# Side-chain swaps in a minibinder against a Chryseobacterium lipopolysaccharide-assembly protein

The target was a lipopolysaccharide-assembly protein from Chryseobacterium.

Target sequence: MRKLLLGLFLTSVTVCLSAQSSSSKSINKDYYKDKTLIFNYNTSSVENFNVEGPHAGMFIQPDVKKTFEEAVSEMAKETKINLINSVDSGSDHIDSKILDITWQFQLFSAELTTKVNFNVNNQNYMSTGSFKNMGGGSERKNLKKALKNSIYNFLIEYQK

Starting binder sequence: MSLPELELTLAMLEFKLAANEREYARDIETGGDETPEQLAADLKEIIQRREDIREVRAEIAAAQ

This is the structural model for those sequences.
Amino acid sequence: MRKLLLGLFLTSVTVCLSAQSSSSKSINKDYYKDKTLIFNYNTSSVENFNVEGPHAGMFIQPDVKKTFEEAVSEMAKETKINLINSVDSGSDHIDSKILDITWQFQLFSAELTTKVNFNVNNQNYMSTGSFKNMGGGSERKNLKKALKNSIYNFLIEYQK
Amino acid sequence: MSLPELELTLAMLEFKLAANEREYARDIETGGDETPEQLAADLKEIIQRREDIREVRAEIAAAQ
């Protein structure tokens, strides 16, 4: 009886330790309070999902550029950072090139992964975003959530 | 596709369509959060998914 209780306790501790993968960083509000970040969508960005898994079925390709611009605007509202979209490029603009959009299917769930390179001041910031969907729904909204995660990860890196 | 693969595809499409329809109804209720262009994109997705379901059901019927 005592050995069974120790086995259950050790198993529980192991599961807790394995689940401790941490979000170690947050947005530095002081760093961003007086900044304007101007995002430019790079027209060489991918426009189609890579679809992986046993059978993806027919999915509906969203407008990737428009969805990226929505993601920037929504992040601006949520973070209260002055993030804006511009059609013009510039050396002080954040040139945003979507390198990959991968949709991995399982039975009734899928994971969407985005890879975006943000180039600003001759520096490249490779940011991965993801969103796991258990409920299906709009491809546009799923892509927006994954792209918001890429932008969040960029903001974490850009602040140092 | 095999009949089991078609049936799995149908189940997945029906699941996705149900989510699309719930989200669209919510977006219409809250109107101010979505632009007319975004609502049109949502409706296009629903219409396309309904047509895909009809096509898969026809393939299932033909495979029996």

All structures and outcomes described here were predicted by computation, and none was tested by experiment.

## 1. D42P

Judged against the starting design, D42P diminished predicted binding. Binder D42, in helix 2, had formed a salt bridge with target R140, and the variant could not be placed reliably on the target. Proline removes both the charge and a backbone NH, so it may have disturbed the helix as well. The starting design remained the parent.

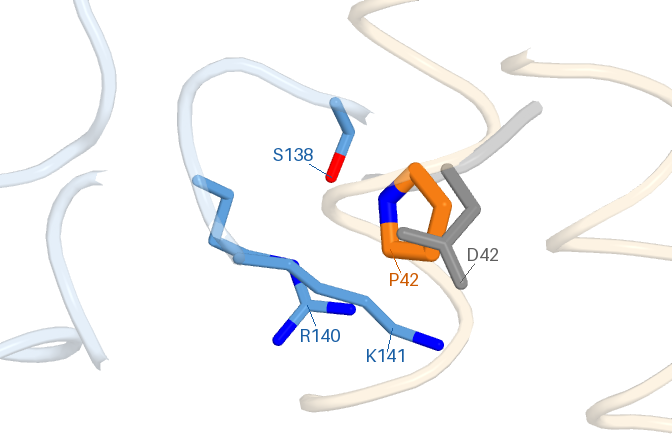
D42P near target S138, R140 and K141, with the old side chain gray, the new one orange and target residues blue. In every panel, a dashed line is a polar contact in that particular model; the text follows the consensus of the predictions, so the two can differ.

## 2. R49Y

Once R49Y was made, the binder was predicted to grip more tightly than its parent. In helix 2, R49 had contacted target I60, the G137 backbone and, through a salt bridge, E139. Tyrosine hydrogen-bonded to E139 and rested against target H55, suggesting that a ring with a polar tip suited this site better than a positive charge. The swap was kept.

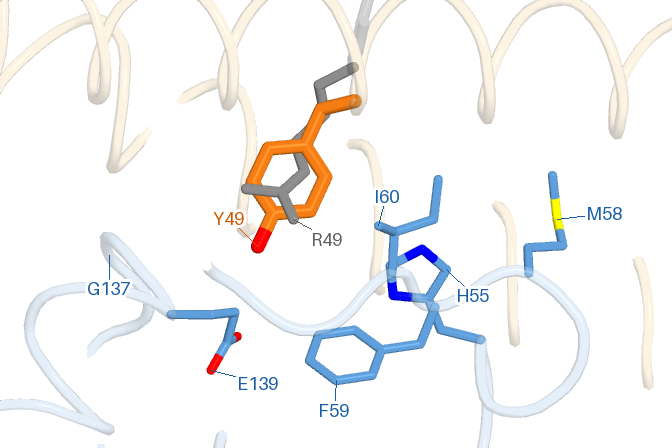
R49Y with target H55, I60, G137 and E139.

## 3. E34W and Q48W

With E34W and Q48W on the binder, predicted binding fell far below the parent's. Loop residue E34 had paired with target R140 and K141, while Q48 in helix 2 only grazed target I60. No dependable binding mode emerged. Lost charge pairing or added bulk could have been responsible, and both swaps were dropped.

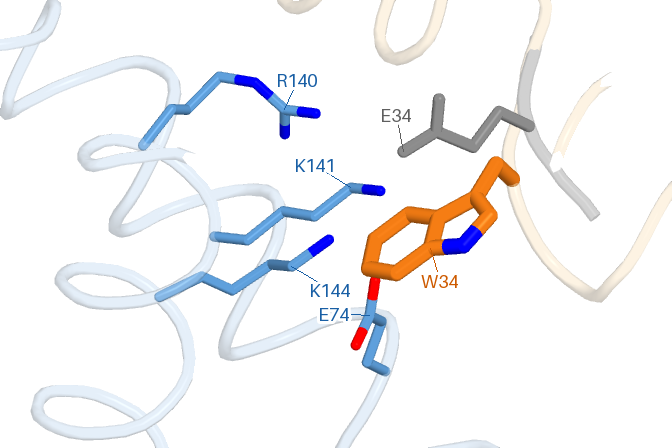
E34W with target E74, R140, K141 and K144.

## 4. M12S and K16R

Making M12S and K16R in helix 1 raised predicted binding. M12 had lain against target P54, H55 and L107; serine kept the P54 contact and hydrogen-bonded to H55. K16 had formed a salt bridge with target E139, whereas arginine, with more hydrogen-bond donors, engaged the target backbone at Q106, L107 and S109 and leaned on H55 and F105. Both swaps were carried forward, their separate contributions unresolved here.

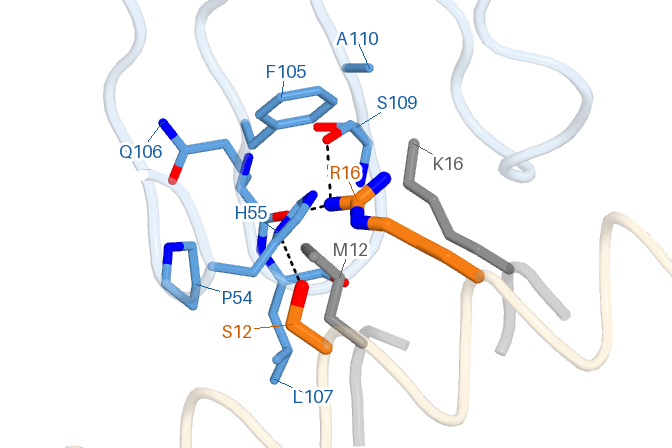
M12S and K16R with target P54, H55, F105, Q106, L107 and S109.

## 5. R16K and Q38M

When the binder carried R16K and Q38M, its expected affinity fell sharply. Lysine retained target H55 and the Q106 backbone bond, but lost F105 and the bonds to L107 and S109. In helix 2, M38 touched target E70 and R140 as glutamine had. The contacts pointed toward the missing arginine without isolating it, and the parent stood.

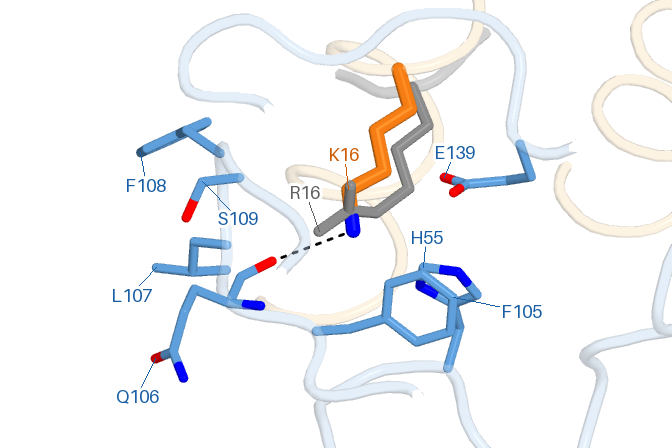
R16K with target H55, F105, Q106, L107 and S109.

## 6. L8R

Relative to the parent, L8R conferred weaker modelled binding. Binder L8 in helix 1 had nestled against target L107, whereas arginine only brushed L107 and P54. A charged group was probably a poor match for these nonpolar side chains, and leucine stayed.

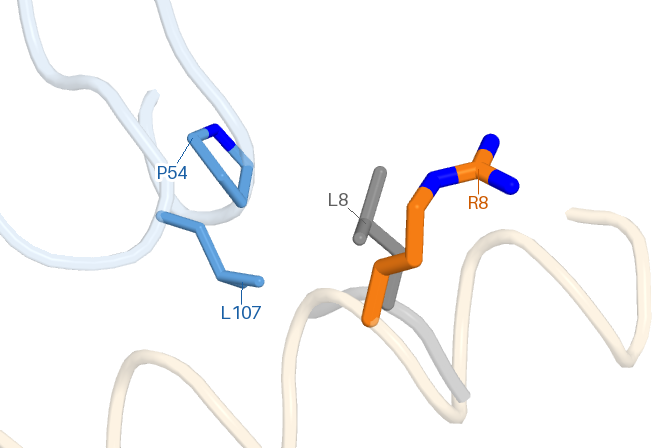
L8R with target P54 and L107.

## 7. A19G

With A19G in place, the binder was predicted to hold the target more tightly. A19 in helix 1 had touched target G136; glycine only skimmed G135 to G137. Binder F15 gained target M134, and binder R16 exchanged two backbone bonds for a G136 contact and an E139 salt bridge. Removing the methyl group may have let the helix settle against this glycine-rich loop. The variant became the parent.

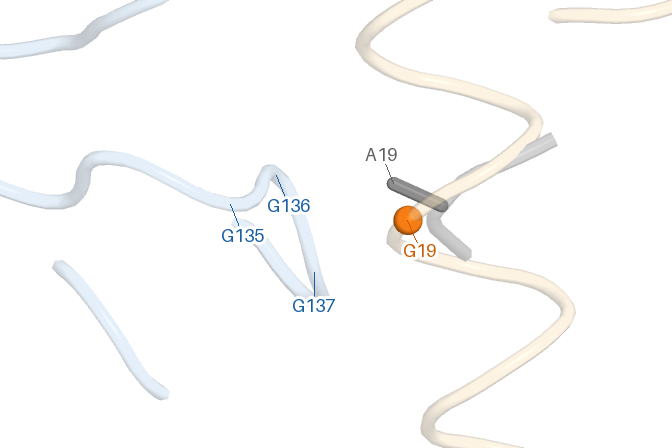
A19G with target G135, G136 and G137.

## 8. S12M

S12M on the binder brought computed binding down. Methionine touched more of the target (P54, H55, F105 and L107) but gave up serine's hydrogen bond to H55, and binder R16 lost its H55 contact too. A small polar residue therefore seemed more useful here than extra nonpolar surface. Serine was retained.

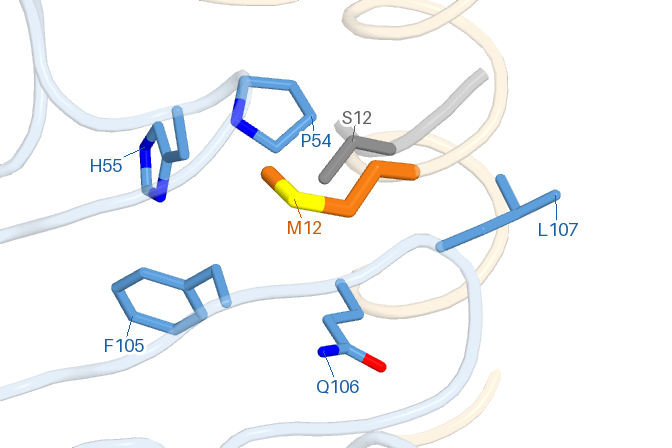
S12M with target P54, H55, F105 and L107.

## 9. G19P and E45V

Introducing G19P and E45V lowered predicted binding greatly. P19 met target G136 and G137 more fully than glycine had, but risked distorting helix 1. In helix 2, E45 had hydrogen-bonded to target S138 and the backbone of E139 and R140; valine, whose side chain cannot do so, lay against target I60. Either swap could explain the decline, and neither was kept.

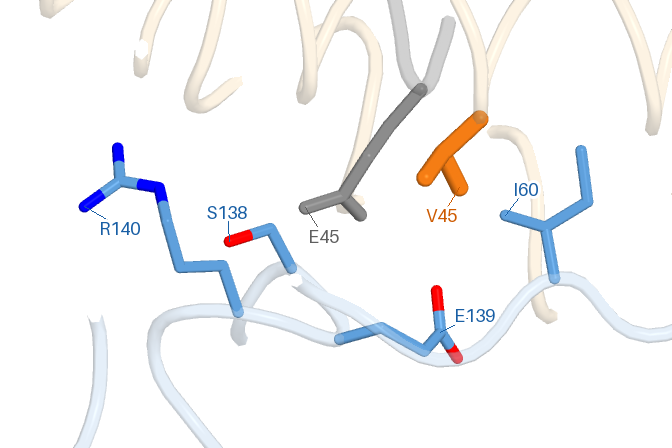
E45V with target I60, S138, E139 and R140.

## 10. L13Y

In a binder carrying L13Y, predicted affinity dropped steeply. L13 in helix 1 had rested on target H55, whereas tyrosine touched target G57 and bonded to its backbone. Binder L8 and T9 both lost target P54, suggesting that the larger ring displaced this end of the helix. The parent was unchanged.

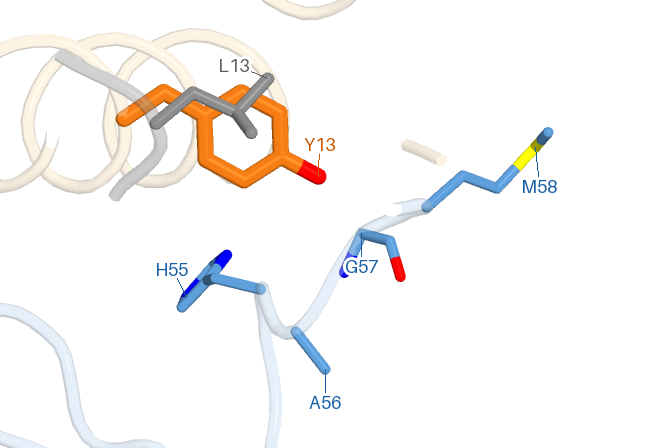
L13Y with target H55, A56, G57 and M58.

## 11. F15V and D52N

Compared with the parent, F15V and D52N conferred improved predicted binding. In helix 1, valine kept phenylalanine's contacts with target F108 and G135 but not M134. In helix 2, asparagine preserved the contact with target M58 and added a bond to its backbone, plausibly because an amide can donate hydrogen bonds where a carboxylate cannot. Neither swap was tested alone, and both were adopted.

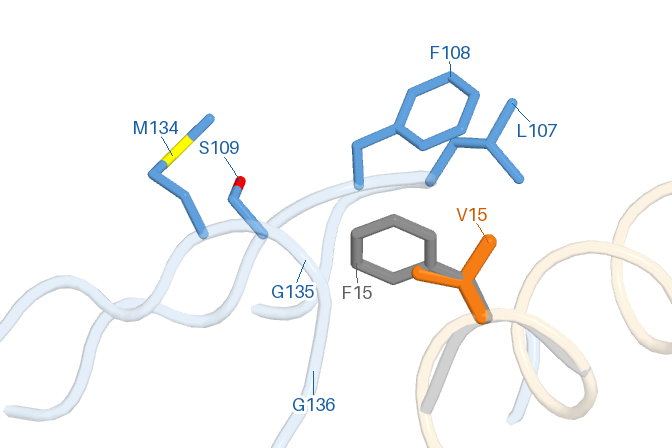
F15V with target F108, M134 and G135.

## 12. L13N

Once L13N was made, the modelled grip loosened. Asparagine left target H55 for a bond to the G57 backbone, much as tyrosine had, and binder T9 again lost packing against target P54. Both results suggested that bonding to G57 did not compensate for leucine's fit against H55. Leucine remained.

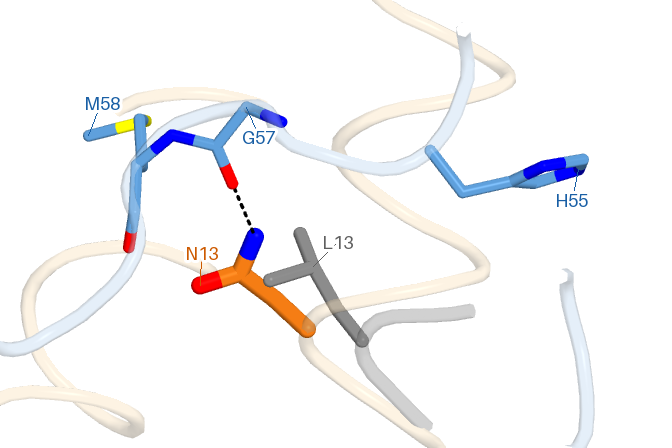
L13N with target H55, G57 and M58.

## 13. E37R and E45R

E37R and E45R in helix 2 sent predicted binding far down. E37 had formed a salt bridge with target K66, but R37 found no stable partner. R45 lost glutamate's bonds to the target backbone at E139 and R140, only grazing I60 and E139, and the binder shifted on the target. Reversing two charges near basic residues was the likely cause. The variant was discarded.

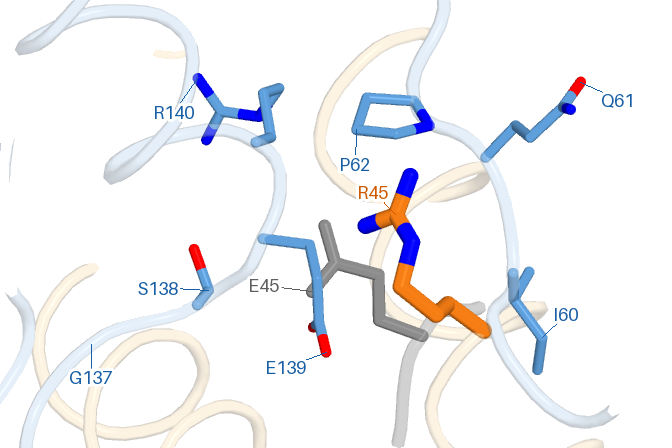
E45R with target I60, Q61, P62, E139 and R140.

## 14. E34K and E45R

When E34K accompanied E45R, computed binding went down heavily. Binder E34's salt bridges to target R140 and K141 vanished, as did E45's backbone bonds. Both new side chains placed positive charge near R140, so repulsion probably added to these losses. Both glutamates stayed.

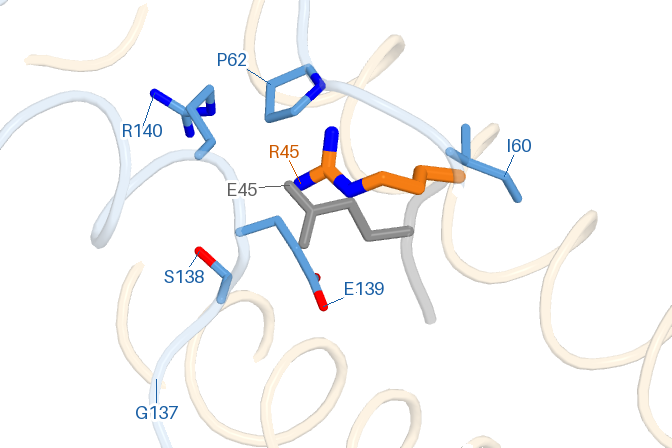
E45R with target I60, S138, E139 and R140.

## 15. N52R

With the binder carrying N52R, expected affinity fell. Arginine preserved both interactions with target M58 and also reached I60, so the local contacts did not explain the result. Farther away, binder E23 lost its salt bridge to target K141 while binder D42 gained one. Asparagine was retained.

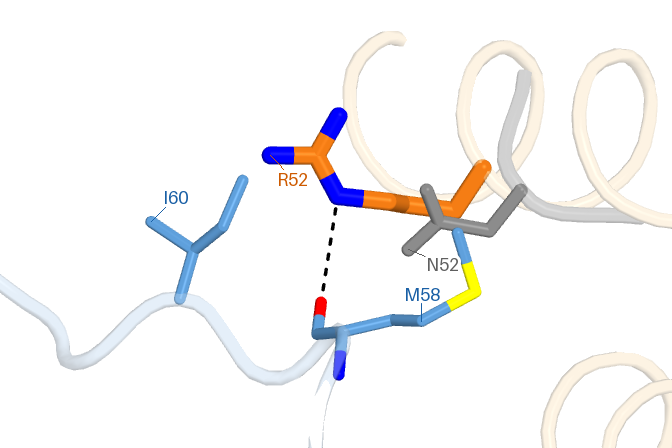
N52R with target M58 and I60.

## 16. T9L and R16S

Judged against the parent, T9L and R16S greatly diminished predicted binding. T9 in helix 1 had touched target P54 and H55 and bonded to the P54 backbone; leucine touched H55 and M58 without that bond. R16 had engaged target H55, F105, N133, G136 and E139, whereas the short serine made only glancing contacts. Both losses may have mattered, and the pair was rejected.

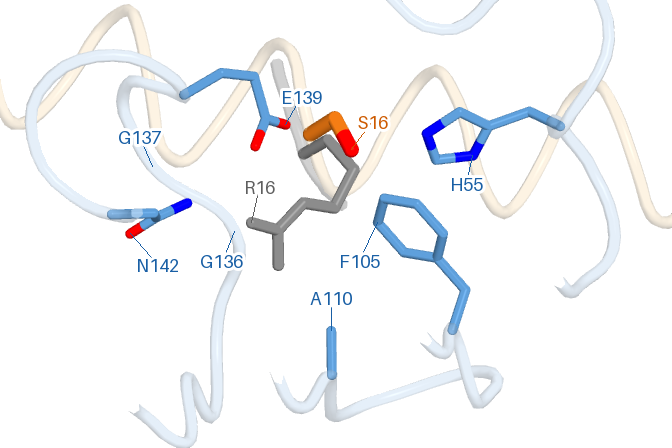
R16S with target H55, F105, G136 and E139.

## 17. S12V and Q38Y

After S12V and Q38Y, the binder was predicted to grip far more loosely. S12 had hydrogen-bonded to target H55, and Q38 to target E70 while lying against R140. Valine lacks the hydroxyl and tyrosine is much bulkier than glutamine, but the modelled complex was too uncertain to reveal a cause. The parent stood.

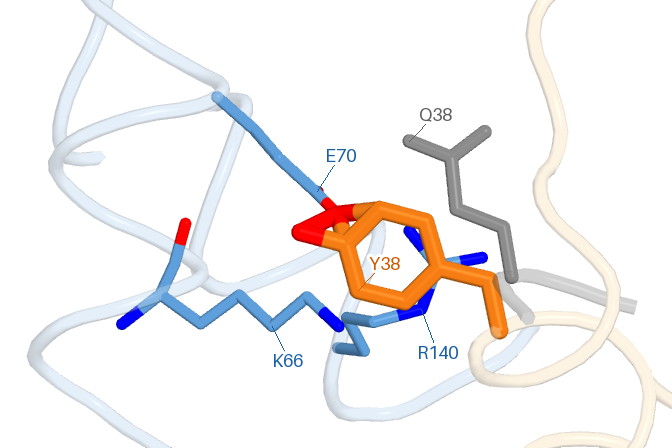
Q38Y with target K66, E70 and R140.

## 18. A11S and E34D

A11S and E34D on the binder left predicted binding about level. Position 11 in helix 1 scarcely reached target L107 with either residue. D34 kept both salt bridges to target R140 and K141, suggesting that charge mattered more than length in this binder loop. The swaps were not carried forward.

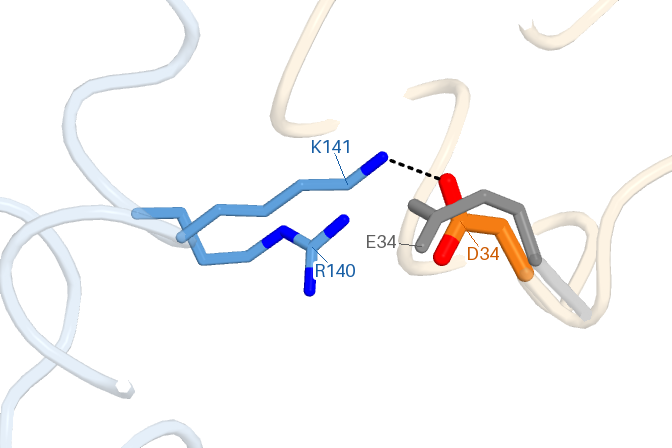
E34D with target R140 and K141.

## The final design and the target's preferences

The best design was variant 11, combining M12S, F15V, K16R, A19G, R49Y and D52N. Its predicted binding was far better than that of the starting design, and its interface was modelled with confidence.

Final binder sequence: MSLPELELTLASLEVRLAGNEREYARDIETGGDETPEQLAADLKEIIQYRENIREVRAEIAAAQ

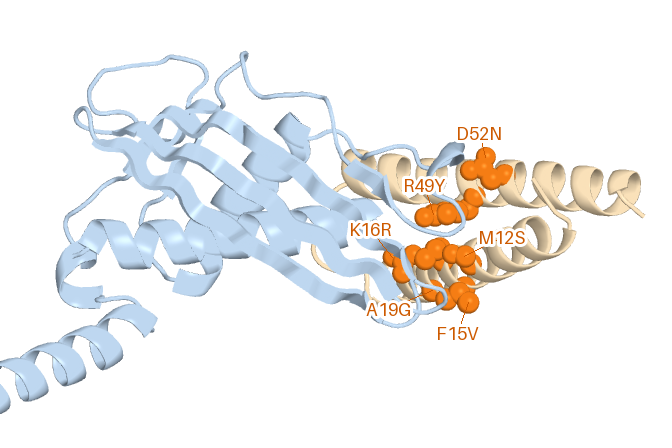
The final complex, with the target pale blue, the binder pale orange and side chains that differ from the start as orange spheres.

Along binder helix 1, the predictions favored leucines at 8 and 13 and small hydroxyl residues at 9 and 12, all facing target P54 and H55. They favored arginine at 16, spanning target H55, F105 and E139, and glycine at 19, opposite target G135 to G137. Valine sufficed at 15, against target F108.

In the binder loop and helix 2, they favored acids at 34, 37 and 42 to pair with target K66, R140 and K141, and glutamate at 45 to bond with the target backbone at E139 and R140. Neutral hydrogen-bonding residues completed the interface: Q38 against target E70, Y49 against E139 and N52 against M58. The evidence for binder positions 9, 15, 16, 34, 37, 38 and 45 came only from paired swaps and was therefore less certain.

The predictions disfavored variants with proline in either helix, positive charge in place of the interface acids, arginine at 8 or 52, a polar replacement for L13, or bulky residues at 12, 34, 38 or 48.